# Antibody Fv mutations against an MIP18 family-like protein

The target was an MIP18 family-like domain-containing protein from Pseudomonadota.

Target sequence: MIRAEAMSEPENATVCDSIRDALRMIIDPELGRNIVDLGLIYDVSVEDGGIAHVTMTTTTKGCPASEYLKEAVRNCVWYVPGVEYAEVRLTYEPAWTPDMMAG

Starting Fv, numbered sequentially along each chain: VH: DVQLVESGGGLVQPGGSRKLSCAASGFPFIYFDMHWVRQAPEKGLEWVAYIMFLLNKKYYADTVKGRFTISRDNPKNTLFLQMTSLRSEDTAMYYCARFHSPYSTYEGDSAVWGAGTTVTVSS VL: DIQLTQSPASLAVSLGQRVTISCRASESVTAKRKIFMQWYQQKPGQPPKLLIYAASNLASGVPARFSGSGSGTDFSLNIHPVEEDDIAMYFCQQTVKNPYTFGGGTKLEIK

All structures and outcomes described here were predicted by computation, and none was measured experimentally.

## 1. VH S101P and D109N

Both mutations lay in CDR-H3, where S101 grazed target N75 and D109 made no stable contact. The variant was predicted to outperform the starting design in binding and became the template.

N109 packed against target E71, while P101 made no lasting contact. VH Y103 gained a hydrogen bond to target N75, and VH T105 lost its bonds to target E71 and R74. Removing a negative charge near E71 may have relieved repulsion, and proline may have stiffened the loop.

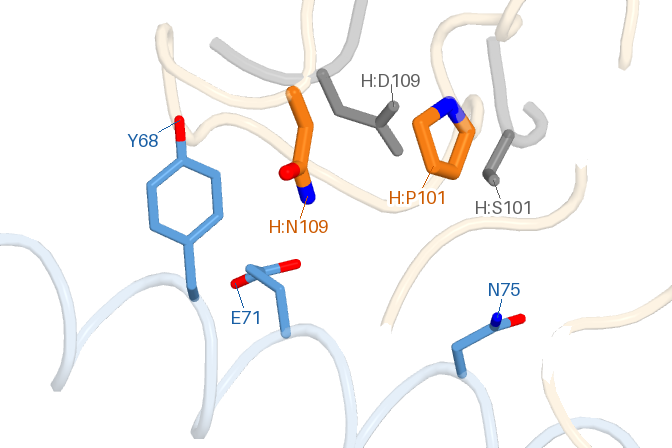
VH D109N and S101P are shown near target Y68, E71 and N75, with old side chains gray, new ones orange and target residues blue. Here and below, any dashes link polar atoms that lie close in one sampled model; a bond that most other predictions lack is treated as absent in the text.

## 2. VH I30M and G108L, VL T30I

VH I30 (CDR-H1) and VL T30 (CDR-L1) had no stable contacts, and VH G108 (CDR-H3) only brushed target Y68. Calculations indicated that the mutations disfavored complex formation, so the template was kept.

VH M30 reached target I27, but neither VH L108 nor VL I30 engaged the target. VH Y106 lost its packing on target Y68, possibly because the added leucine crowded the loop.

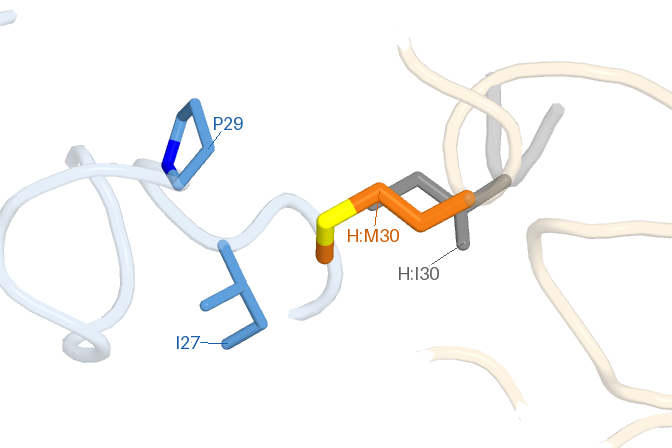
VH I30M is shown near target I27 and P29.

## 3. VH I30M, Y106S and G108L

The same two VH mutations were combined with Y106S in CDR-H3, where the tyrosine had lain against target E67, Y68 and E71. Predicted affinity increased, and all three were carried forward.

M30 again met target I27, S106 touched target E71, and L108 now packed on target E67 and Y68. The small serine probably left room for leucine to reach this helix. VL T30I was also absent here, so the comparison with trial 2 did not isolate Y106S.

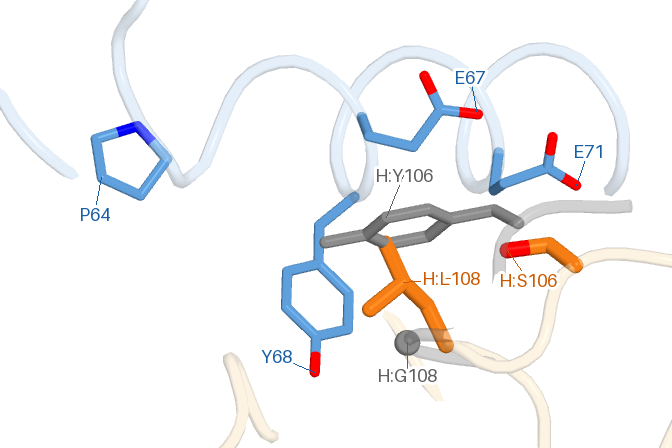
VH Y106S and G108L are shown near target P64, E67, Y68 and E71.

## 4. VH F53I and L108P, VL F36W

VH F53 (CDR-H2) rested on target N75 and C76, VH L108 on target E67 and Y68, and VL F36 (CDR-L1) on target W78. In the model, the mutations seemed to hurt binding severely, and they were dropped.

The complex could not be placed reliably, leaving no new contacts to interpret. Three packing residues had changed shape at once, and proline may also have distorted CDR-H3.

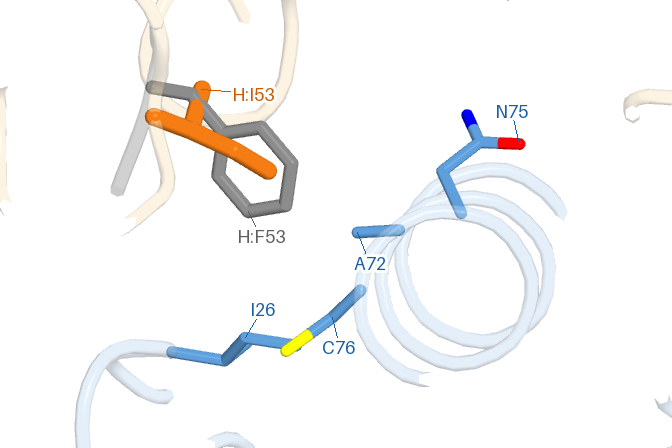
VH F53I is shown near target I26, A72, N75 and C76.

## 5. VH Y31D, F53A and Y103L

Y31 (CDR-H1) packed among target I26, Y68, L69 and A72 and hydrogen-bonded to the backbone of target I27. F53 touched target N75 and C76. Y103 (CDR-H3) lay against target N75, W78 and Y79 and bonded to N75. The variant was predicted to bind far less well than the template and was discarded.

No dependable binding geometry emerged. Losing three aromatic rings probably removed much of the packing surface, and aspartate would suit the largely nonpolar site of Y31 poorly.

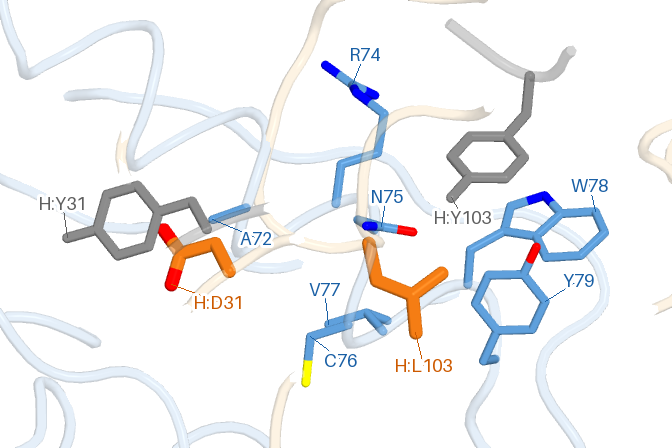
VH Y31D and Y103L are overlaid on the template's pose, with target A72 and R74 through Y79 drawn.

## 6. VH S104Y, VL K34W

VH S104 (CDR-H3) hydrogen-bonded to target E71, and VL K34 (CDR-L1) grazed target Y85. The pair was calculated to strongly disfavor complex formation and was not retained.

VL W34 packed on target W78 and Y85, whereas VH Y104 had no stable contact. The rings may have been too bulky, but the contacts alone did not explain so large a decline.

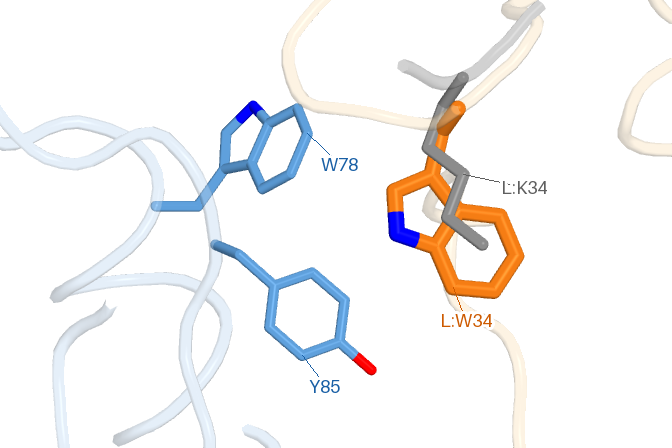
VL K34W is shown near target W78 and Y85.

## 7. VH Y31W, VL K32F

VH Y31 occupied its nonpolar site around target Y68 and L69. VL K32 (CDR-L1) packed on target W78, V83 and E84 and hydrogen-bonded to the backbones of W78 and V83. With these mutations, expected affinity decreased, and the template stood.

VH W31 kept the tyrosine's contacts and added target P29. VL F32 packed on target W78, E84 and Y85 but could not donate the lysine's hydrogen bonds, which was the likelier cost.

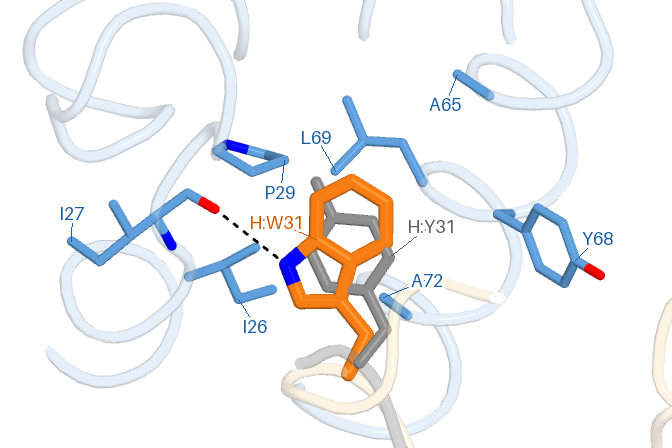
VH Y31W is shown among target I26, I27, P29, A65, Y68, L69 and A72.

## 8. VH P28F and Y31W, VL K32L

VH P28 (CDR-H1) packed on target Y68, while VH Y31 and VL K32 held the contacts described in trial 7. The combination appeared very harmful to modelled binding and was rejected.

VH F28 spread over target P29, A65 and Y68, and VH W31 behaved as before. VL L32 touched target R3, W78 and E84, and VL K34 settled on target Y85. The added packing apparently could not offset the loss of the lysine's bonds, and removing proline may have loosened CDR-H1.

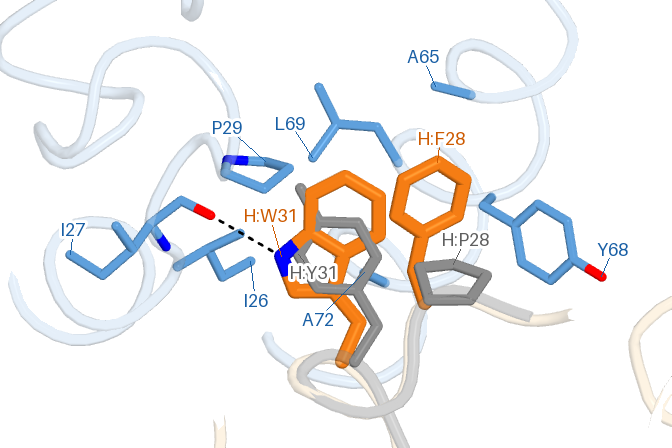
VH Y31W and P28F are shown among target I26, I27, P29, A65, Y68, L69 and A72.

## 9. VH L54M and S106T

L54 (CDR-H2) packed on target M25 and C76, and S106 on target E71. The variant underperformed the template in predicted binding and was set aside.

M54 extended to target Y79, T106 still touched target E71, and VH T105 regained hydrogen bonding to E71. These gains did not account for the decline, although the branched threonine may have fitted less well than serine.

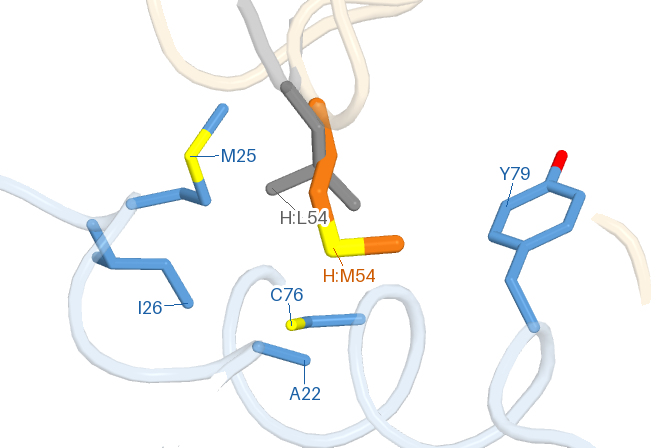
VH L54M is shown near target A22, M25, I26, C76 and Y79.

## 10. VH N109A, VL F36V and V96M

VH N109 now hydrogen-bonded to target E71, VL F36 packed on target W78, and VL V96 (CDR-L3) had no stable contact. Calculations indicated less favorable complex formation, leaving the template unchanged.

None of the new side chains engaged the target, and VH Y103 lost its hold on target N75, although VL R33 gained packing on target Y85. Alanine and valine were probably too small to replace the amide's bond and the ring's packing.

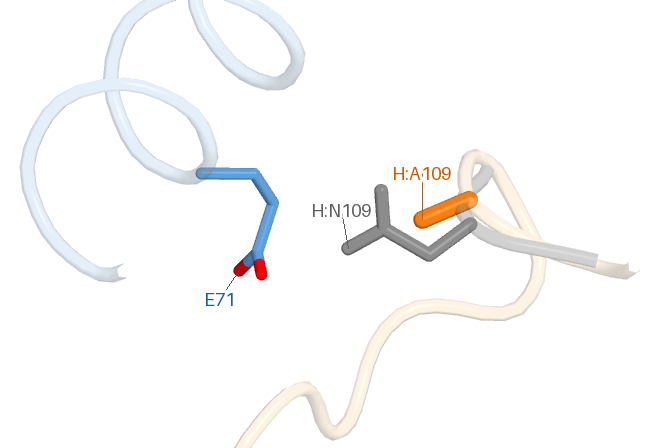
VH N109A is shown near target E71.

## 11. VH M30I, L54S and S106N

M30 packed on target I27, L54 on target M25 and C76, and S106 on target E71. Predicted affinity fell sharply, and the variant was dropped.

All three replacements only skimmed the target. VH Y31 gained packing on target P29 but lost its bond to the I27 backbone. Weaker contact at several sites probably contributed, though no single mutation could be blamed.

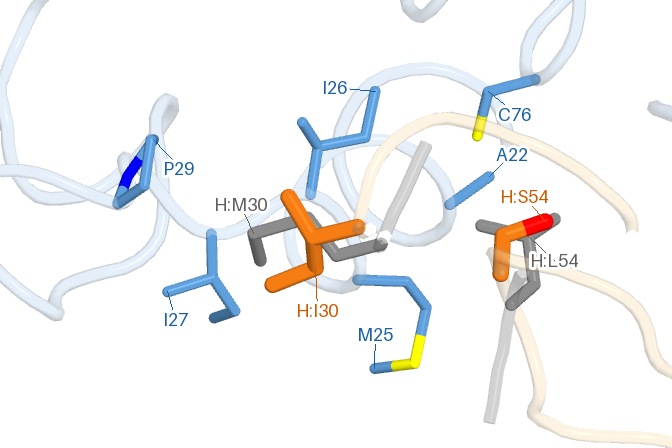
VH L54S and M30I are shown near target A22, M25, I26, I27, P29 and C76.

## 12. VH L54S and L55G, VL A31N

In CDR-H2, L54 packed on target M25 and C76, and L55 brushed M25. VL A31 (CDR-L1) lightly touched target W78. The mutations seemed to help modelled binding, and the variant became the template.

VH S54 kept contact with target M25, VH G55 had none, and VL N31 packed on target W78. VH M52 and F53 also came to rest on M25, suggesting that the smaller residues let CDR-H2 settle differently. VH N109 gained a bond to target N75, while VH S104 lost its bond to target E71. Given trial 11, the effect of L54S probably depended on the accompanying mutations.

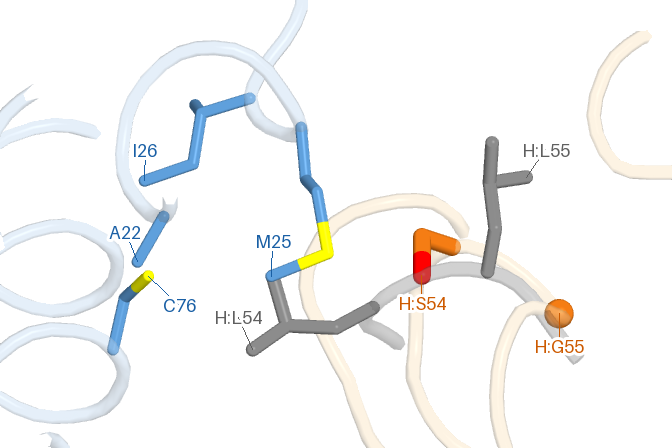
VH L54S and L55G are shown near target A22, M25, I26 and C76.

## 13. VH M30I, L108G and S110G

M30 spanned target I27 and P29, L108 covered target E67 and Y68, and S110 (CDR-H3) had no stable contact. The variant was predicted to fall far short of the template in binding and was discarded.

I30 retained only P29, G108 merely brushed Y68, and G110 remained out of contact. VH N109 lost its bond to target E71, and VH Y103 traded its packing and hydrogen bond at target N75 for a backbone bond. New contacts from VH P102 and T105 apparently did not compensate for reduced packing and a more flexible loop.

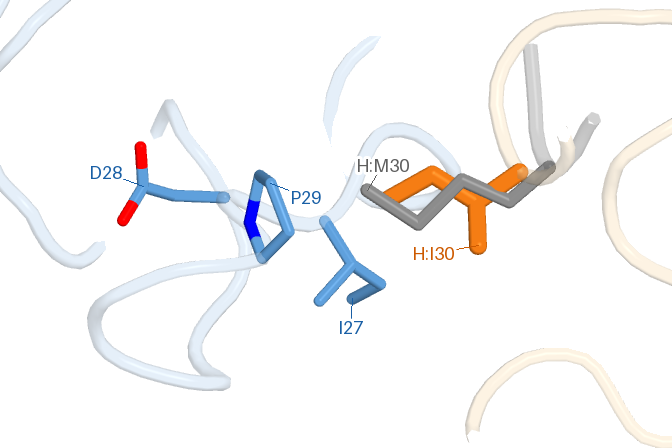
VH M30I is shown near target I27, D28 and P29.

## 14. VH F32Y, F53N and N56I

F32 (CDR-H1) packed on target Y68. In CDR-H2, F53 lay on target M25 and I26, and N56 grazed M25. Computed complex formation became much less favorable, so the template was kept.

Y32 still met Y68 and I56 packed on M25, but N53 lost contact, and VH N109 lost its bond to target N75. Replacing a ring with a small polar amide on this hydrophobic patch was the most plausible cause.

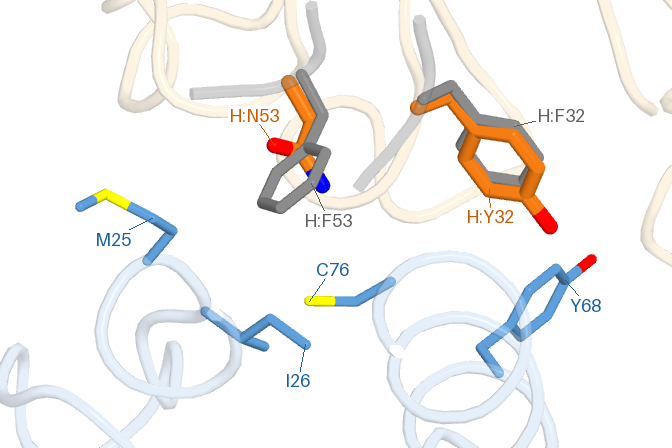
VH F53N and F32Y are shown near target M25, I26, Y68 and C76.

## 15. VH P28R, Y31T and S106D

P28 packed on target Y68, Y31 on target I26, Y68, L69 and A72, and S106 on target E71. Expected affinity dropped steeply, and the mutations were not retained.

The model found no reliable arrangement for the complex. Threonine probably underfilled the tyrosine's site, and aspartate would have put a negative charge beside E71.

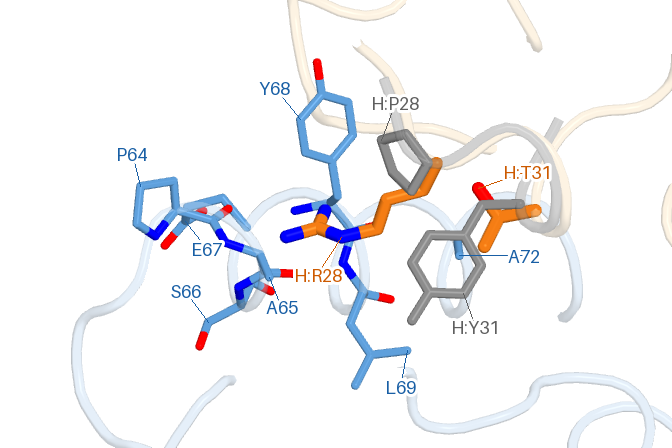
VH Y31T and P28R are overlaid on the template's pose, with target P64 through L69 and A72 drawn.

## The best design and what the target favors

The best design came from trial 12. It carried VH I30M, L54S, L55G, S101P, Y106S, G108L and D109N, together with VL A31N. It was predicted to bind far better than the starting Fv, with a confidently modelled interface.

Final sequence: VH: DVQLVESGGGLVQPGGSRKLSCAASGFPFMYFDMHWVRQAPEKGLEWVAYIMFSGNKKYYADTVKGRFTISRDNPKNTLFLQMTSLRSEDTAMYYCARFHPPYSTSELNSAVWGAGTTVTVSS VL: DIQLTQSPASLAVSLGQRVTISCRASESVTNKRKIFMQWYQQKPGQPPKLLIYAASNLASGVPARFSGSGSGTDFSLNIHPVEEDDIAMYFCQQTVKNPYTFGGGTKLEIK

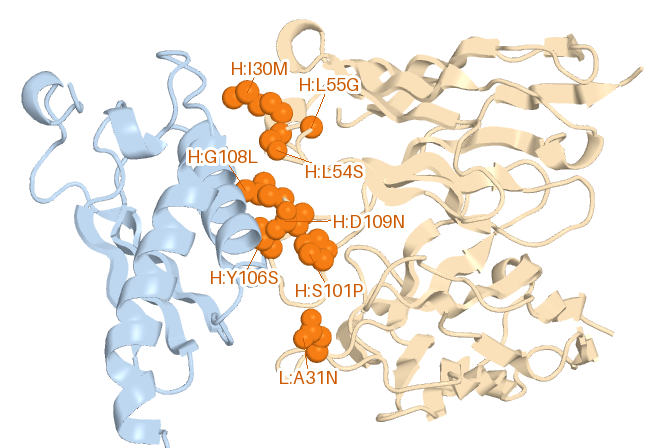
The final complex is shown with the target pale blue, the binder pale orange and the side chains that differ from the start as orange spheres.

Because mutations were tested in groups, preferences at single positions remain inferences. The predictions favored nonpolar packing on target M25, I26, I27, P29 and Y68. VH Y31 and F53 supplied central aromatic rings, M30 provided reach, and F27, P28, F32 and L108 gathered around Y68. Small residues at VH 54 and 55 were favored together, in the company of VL N31.

Near target E71 and N75, the predictions favored neutral polar groups: an amide at VH 109, a small serine at VH 106, and tyrosine at VH 103, which also packed on target W78 and Y79. W78 was further covered by VL N31, F36 and K32, with the lysine donating hydrogen bonds to the target backbone.

The predictions argued against acidic residues near target E71, nonpolar replacements for VL K32, and loss of the rings at VH 31, 53 and 103. Extra bulk was no reliable gain, since several variants added contacts yet were predicted to bind less well.